Substitutions in a nanobody against a Symbiobacterium BFN domain-containing protein

The target is a BFN domain-containing protein from Symbiobacterium.

Target sequence: MVSVDLMSVAMIEETATVILVLRAATLKRLLVMEVGLLEGRAITLEVEGIRTPRPLTHELTLRVMEALGATITRVVICDYRDRTFFASLELRTADGRELTIDARPSDALALALRLKVPIMAEEKVLDEAGLDEHELSERQARFQVPESDDEGEPVLH

Starting nanobody, numbered sequentially along the chain: EVQLVESGGGVVQPGGSLRLSCAASGFSIIILNMYWYRQAAGIERELIASIDFLDNTKYVDSVKGRFTISRDNSENTMYLQMNSLRAEDTGLYYCTALILSLRRGRVSIKKYWGQGTLVTVSS

The two are predicted to dock like this:
Amino acid sequence: MVSVDLMSVAMIEETATVILVLRAATLKRLLVMEVGLLEGRAITLEVEGIRTPRPLTHELTLRVMEALGATITRVVICDYRDRTFFASLELRTADGRELTIDARPSDALALALRLKVPIMAEEKVLDEAGLDEHELSERQARFQVPESDDEGEPVLH
Amino acid sequence: EVQLVESGGGVVQPGGSLRLSCAASGFSIIILNMYWYRQAAGIERELIASIDFLDNTKYVDSVKGRFTISRDNSENTMYLQMNSLRAEDTGLYYCTALILSLRRGRVSIKKYWGQGTLVTVSS
Repeated sequence: MVSVDLMSVAMIEETATVILVLRAATLKRLLVMEVGLLEGRAITLEVEGIRTPRPLTHELTLRVMEALGATITRVVICDYRDRTFFASLELRTADGRELTIDARPSDALALALRLKVPIMAEEKVLDEAGLDEHELSERQARFQVPESDDEGEPVLH
Repeated sequence: EVQLVESGGGVVQPGGSLRLSCAASGFSIIILNMYWYRQAAGIERELIASIDFLDNTKYVDSVKGRFTISRDNSENTMYLQMNSLRAEDTGLYYCTALILSLRRGRVSIKKYWGQGTLVTVSS
């Protein structure tokens, strides 16, 4: 199990989806996930620092957990099967029990970003679905072109 | 600078085959999703095929079973094998790609379009 960071969020209008890029720096691998636009909205709002007039579902979820004395300690991208990524929330209850709750990766990430808790991934997920940074960098050396000023991130709307 | 270049278009008889290529170039790029569009004269571009970085493919019904999208990540190239071509397949074929660039530890994602390659199916 390795730590990952959310590196990029990009909206794709043609498919009404959001691309999430996570990086496992210790393995030099990227994990790329595509989620529906509505599913990814909570992540996008937090990344952009947008606050809404009323609590949305993820804020309400955190308030309910707090009222019950439960704490999310980390989230885990735990499996990839049938072209679907799976995540879990690791919680500690008010009475000190440790629980694991199944979650969509989009919801797990939305909660982890708000709480600033670790985002983890199982190594098998990175092995099966990840992209190897070393292989990509080696290929690109054959076609090296001077770096342009085009560093733009995707425009989110 | 990232560039997409299509090739392989031409004139072919009905029932014939063509293979289109779309080559991407650039520094430290990963091609995430790639798409083929076609545009007949005077109408809107139509998305016809897609492939993601895990090689999952999708097709519109009008080309399913006749067209096959594939990719070669070692050459940063996507292909569209078009078999059993029909007159209705005539048009300008564009590739597009969602490309991840890694530069000094920074990730950016941008969509790029090729200039198109013409396919004409006529007797």

Every structure and outcome here is a computed prediction, and none has been tested experimentally.

1. Do Phe27 to His and Leu100 to Val together make the predicted association less stable? Yes, it becomes less stable, so the starting design remains the parent, the best so far. In the parent, binder Phe27 in CDR1 rests on target Gln144, and Leu100 in CDR3 meets target Val21 and Leu30. A shorter valine might miss that hydrophobic pair, but the variant cannot be placed reliably, and either substitution could be responsible.

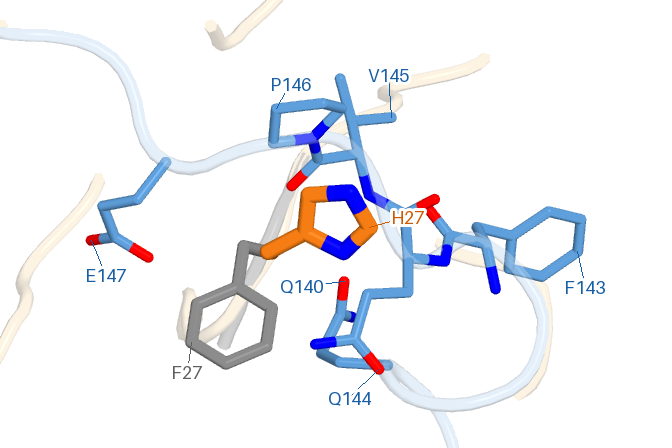
Phe27 to His overlaid on the parent's pose, with the old side chain gray, the new one orange, and target residues including Gln144 blue. Dashes in these pictures mark polar contacts in a single prediction; a bond that most other predictions lack is treated as absent in the text.

2. What would you expect from Asn56 to Ser? Expect roughly unchanged binding. This CDR2 asparagine hydrogen-bonds to target Arg83, which serine only grazes. New contacts with target Glu14 may offset this and other losses. The parent keeps Asn56.

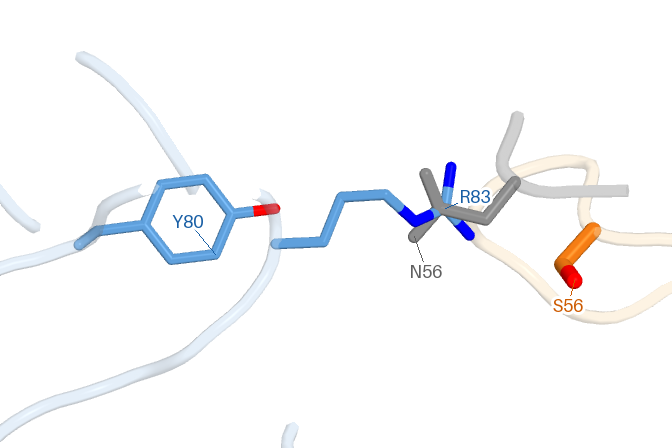
Asn56 to Ser beside target Tyr80 and Arg83.

3. Does Phe53 to Leu improve predicted binding? No, it is neither better nor worse. The CDR2 ring lies against target Val32 and Leu131, while leucine reaches only Leu131, suggesting that a smaller hydrophobic group suffices. The parent is unchanged.

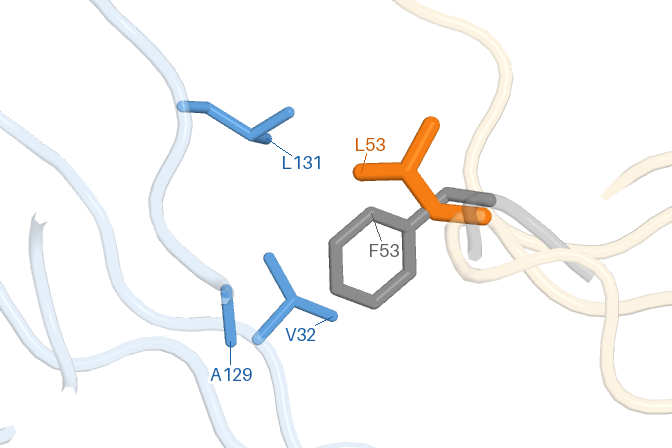
Phe53 to Leu with target Val32, Ala129 and Leu131.

4. Is the Ile30 to Leu variant predicted to bind more strongly or more weakly than the parent? Neither, it is about on par. Both isomers touch target Leu136 from CDR1, so the position of the branch seems to matter little. Ile30 stays.

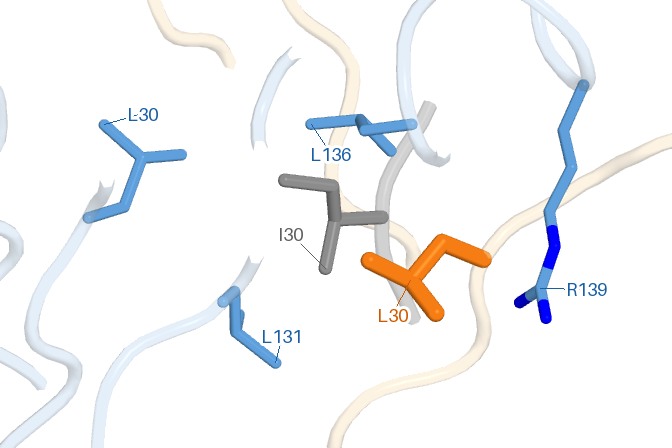
Ile30 to Leu near target Leu131, Leu136 and Arg139.

5. If we change Phe53 to Tyr and Asn56 to Ser, do we lose affinity? No, predicted affinity is kept. Tyrosine preserves the ring's contacts and adds hydrogen bonds to the target backbone at Val32 and Ala129. Serine touches target Arg83 but lacks asparagine's hydrogen bond. New hydrogen bonds often gain little because they replace bonds to water. Neither substitution is carried forward.

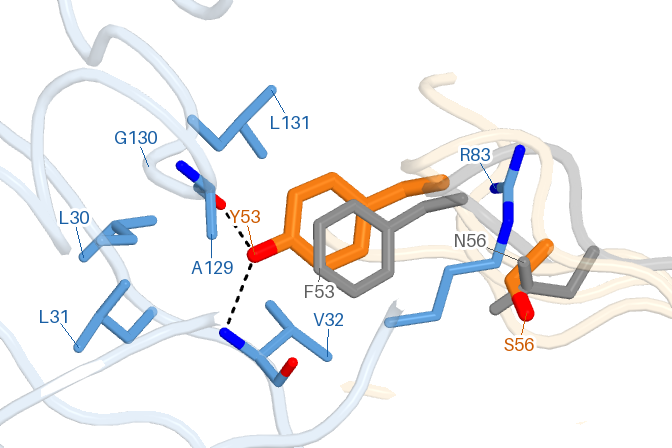
Phe53 to Tyr and Asn56 to Ser with target Val32, Arg83, Ala129 and Leu131.

6. Does the Val107 to Tyr variant gain or lose affinity? It gains predicted affinity and becomes the parent. In CDR3, valine touches Met7, Ser8 and Val21 on the target's strands. In a shifted pose, tyrosine lies against target Met7, Arg23 and Leu30 and hydrogen-bonds to Arg23 and Glu133. A large ring with a polar tip appears to suit this hydrophobic patch edged with charges, even though binder Leu100 and Leu102 give up some contact.

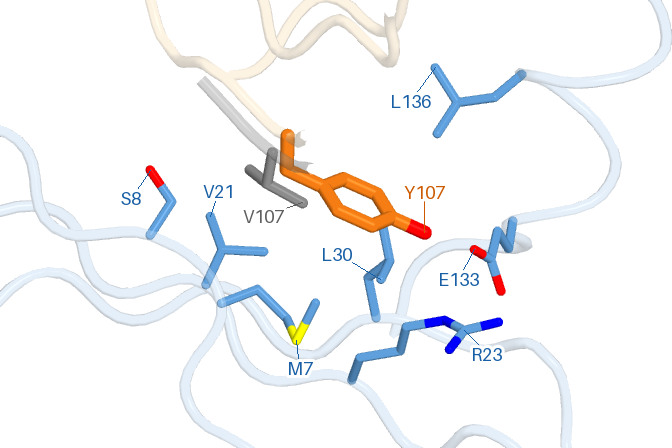
Val107 to Tyr among target Met7, Arg23, Leu30 and Glu133.

7. Does Tyr107 to Asp destabilize the association? Yes, the modelled association is far less stable, and Tyr107 stays. No dependable pose emerges. Aspartate probably cannot replace the ring against target Met7 and Leu30, and its charge may be unwelcome near target Glu133.

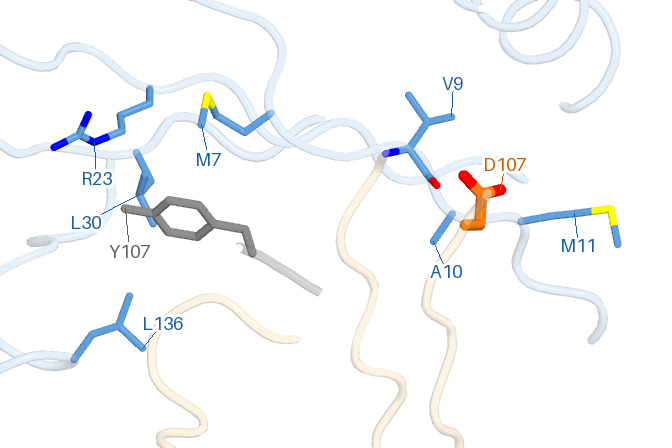
Tyr107 to Asp overlaid on the parent's pose, with target Met7, Arg23 and Leu30.

8. What would you expect from Ile109 to Val? Expect stronger binding, probably, and this variant becomes the parent. Isoleucine in CDR3 contacts target Ala10, Ile19 and Val21, while valine keeps only Ala10 and Ile19. The smaller side chain may sit more comfortably on these strands, though the contacts alone do not explain the gain.

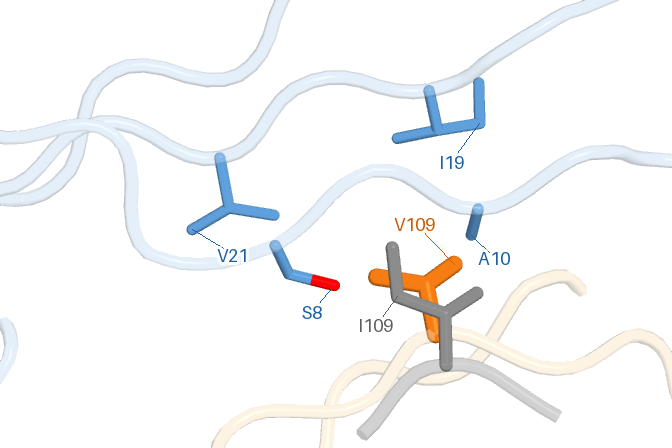
Ile109 to Val with target Ala10, Ile19 and Val21.

9. Is Arg104 to Gly with Tyr107 to Pro an improvement? No, it is a large predicted regression, and both are dropped. Binder position 104 has no lasting target contact before or after. Proline retains only target Met7 from tyrosine's partners, the pose moves, and binder Val109 leaves target Ile19. Losing the aromatic ring is a plausible cost, but this variant cannot separate the substitutions.

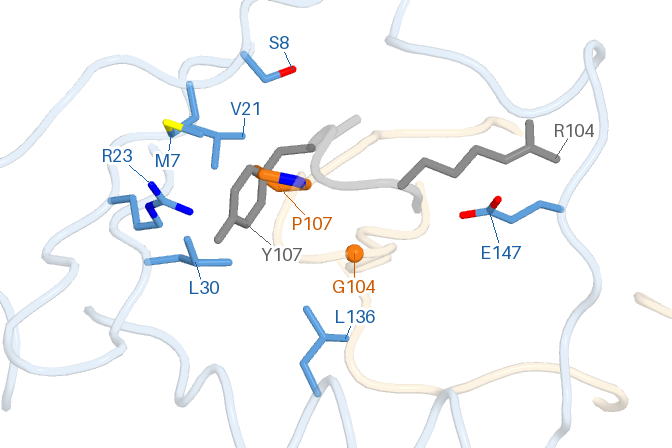
Arg104 to Gly and Tyr107 to Pro with target Met7, Arg23, Leu30 and Glu147.

10. Is the Leu54 to His variant a stronger or weaker binder than the parent? Weaker, by prediction, so Leu54 stays. This CDR2 leucine nestles against target Tyr80 and Ala129. Histidine keeps Ala129 and hydrogen-bonds to the backbone of target Gly130, but loses Tyr80. The pose also shifts, breaking the hydrogen bond from binder Tyr107 to target Arg23. The new polar contact apparently does not repay these losses.

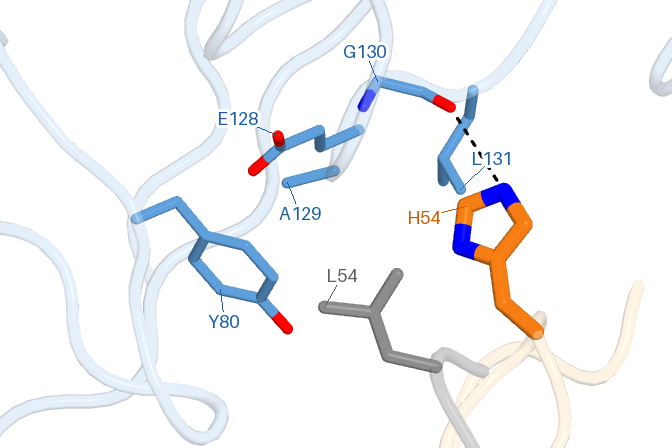
Leu54 to His beside target Tyr80, Ala129 and Gly130.

11. If we change Leu54 to Val and Arg103 to Lys, do we lose affinity? Yes, predicted affinity falls sharply, and the parent stands. Valine trades target Tyr80 and Ala129 for Arg83. Lysine forms a salt bridge with target Glu147, where arginine had no consistent partner. The altered pose also brings binder Asp52 near the like-charged target Glu34. Lost packing and repulsion may outweigh the added attraction, though neither substitution can be blamed alone.

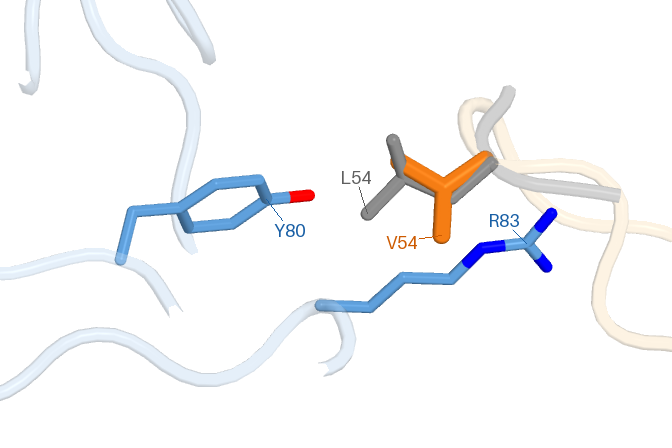
Leu54 to Val near target Tyr80 and Arg83, with the parent overlaid on the variant's pose.

12. Does combining Leu98 to Glu with Arg104 to Gly gain or lose affinity? It loses a great deal of predicted affinity, and neither is kept. The variant has no trustworthy pose. In the parent, CDR3 Leu98 covers target Ile12 and Ile19, while Arg104 has no steady partner. Burying a carboxylate on those isoleucines would probably be costly, but its effect is not isolated here.

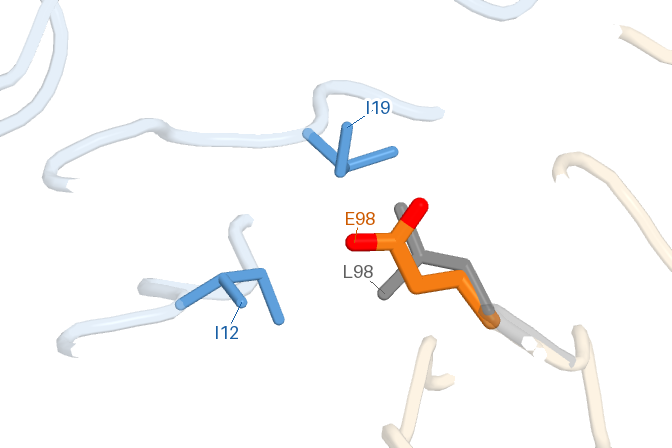
Leu98 to Glu overlaid on the parent's pose, with target Ile12 and Ile19.

13. Does Arg104 to Gly alone make the association less stable? Yes, the computed association is far less stable, so Arg104 stays. Contacts do not explain this, since the arginine holds no target residue consistently and the variant cannot be positioned with confidence. Glycine may make CDR3 too flexible. This substitution could by itself account for variants 9 and 12, leaving the separate costs of binder Pro107 and Glu98 unknown.

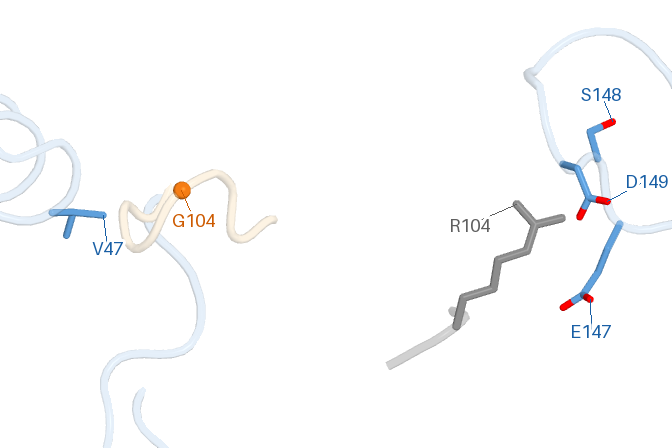
Arg104 to Gly overlaid on the parent's pose, with target Glu147, Ser148 and Asp149.

14. What would you expect from Gly26 to Trp with Ser28 to Tyr? Expect binding to stay about the same. The small CDR1 residues only brush a target helix. In a shifted pose, tryptophan meets target Arg139, Gln140 and Ala141, tyrosine meets target Ser137 and Gln140, and new hydrogen bonds join the two backbones. Extra contact on this largely polar stretch seems to earn little, and the parent is retained.

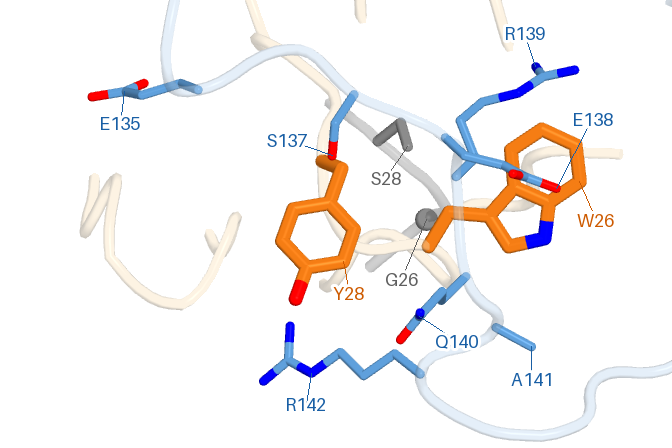
Gly26 to Trp and Ser28 to Tyr with target Ser137, Arg139, Gln140 and Ala141.

15. Does Tyr107 to Arg improve binding? No, the prediction is a severe regression, and tyrosine is kept. The variant's pose is uncertain, but arginine lacks the ring that lay on target Met7 and Leu30 and could repel target Arg23. Together with the aspartate result, this suggests that neither charge suits the site.

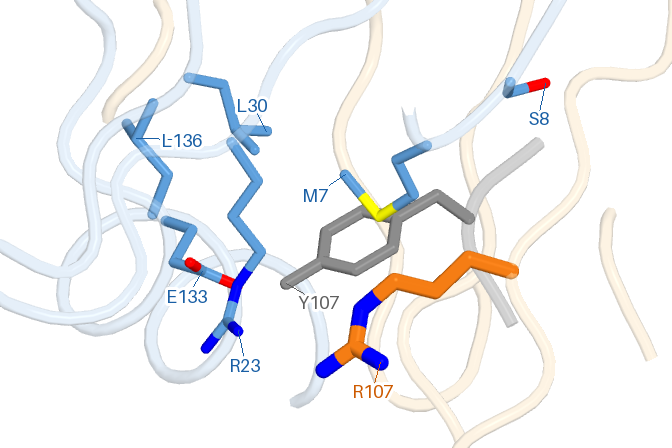
Tyr107 to Arg overlaid on the parent's pose, with target Met7, Arg23, Leu30 and Glu133.

16. Is the Leu100 to Tyr variant stronger or weaker than the parent? It is predicted to be much weaker, so Leu100 stays. Leucine sits against target Val21, while the tyrosine variant finds no convincing placement. The space may be too tight for a rigid ring or too nonpolar for its hydroxyl.

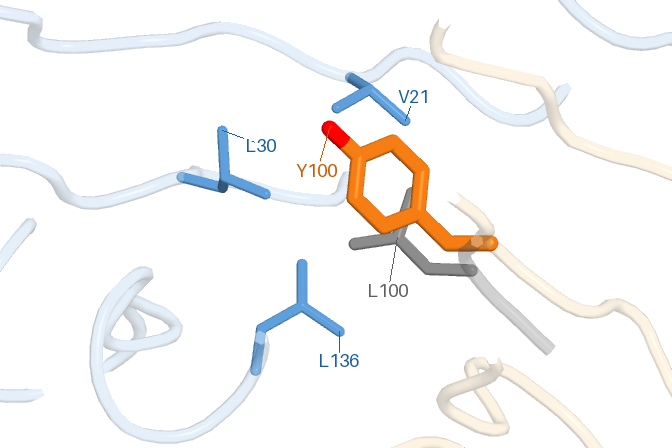
Leu100 to Tyr overlaid on the parent's pose, with target Val21, Leu30 and Leu136.

17. If we change Ile29 to Gly and Asn33 to Arg, do we lose affinity? No, we gain predicted affinity, and both are carried forward. Binder position 29 only skims target Leu136 and Arg139 with either residue. Binder Asn33 scarcely reaches target Glu34, whereas the longer, positive arginine forms a salt bridge with it. Binder Ser28 also settles against target Gln140 and Phe143, with a backbone hydrogen bond to Gln140. The salt bridge, a freer CDR1 loop or both could explain the gain.

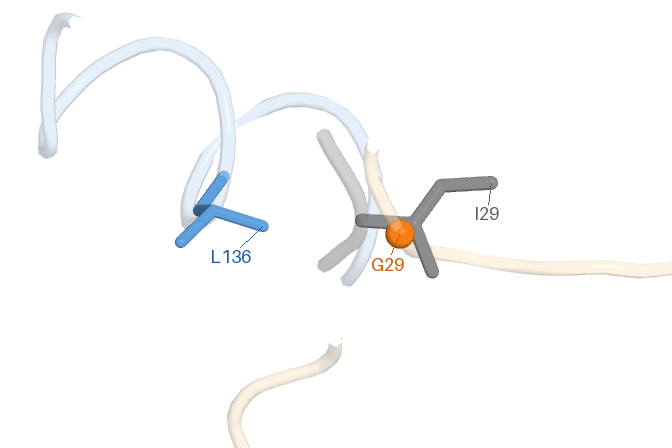
Ile29 to Gly near target Leu136.

The best design overall is variant 17, which carries Ile29 to Gly, Asn33 to Arg, Val107 to Tyr and Ile109 to Val. It is predicted to bind far better than the starting design, and its interface is modelled with confidence.

Final sequence: EVQLVESGGGVVQPGGSLRLSCAASGFSGIILRMYWYRQAAGIERELIASIDFLDNTKYVDSVKGRFTISRDNSENTMYLQMNSLRAEDTGLYYCTALILSLRRGRYSVKKYWGQGTLVTVSS

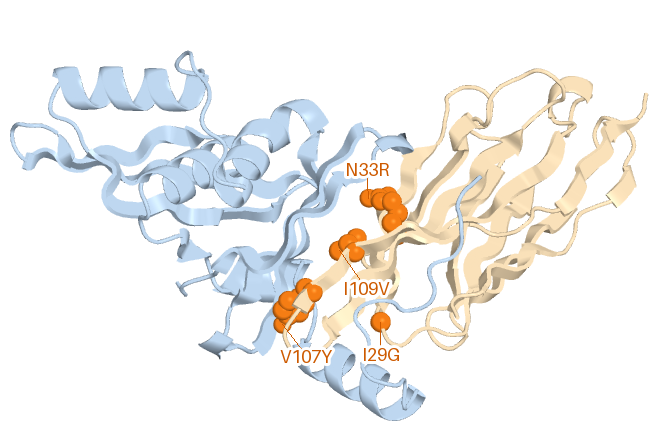
The final complex, with the target pale blue, the binder pale orange, and side chains that differ from the start as orange spheres.

Against this target, the predictions favor a CDR3 that covers the hydrophobic strands with closely sized side chains. Binder Tyr107 spans target Met7, Val21, Arg23, Leu30 and Leu136 and hydrogen-bonds to Glu133. Binder Leu98 covers target Ile12 and Ile19, and the small Val109 fits against target Ala10 and Ile19. Binder Ile30, Leu100 and Leu102 gather around target Leu136 on a helix. In CDR2, they favor Leu54 against target Tyr80 and Ala129, while positions 53 and 56 tolerate modest changes. Positive side chains meet the target's acids: binder Lys111 pairs with target Glu14, and binder Arg33, favored together with Gly29, pairs with target Glu34.

In the binder, the predictions argue against a charge at 107, tyrosine at 100, histidine at 54 and glycine at 104, even though Arg104 has no steady target contact. Added aromatic bulk at 26 and 28 brings more contact without better predicted binding.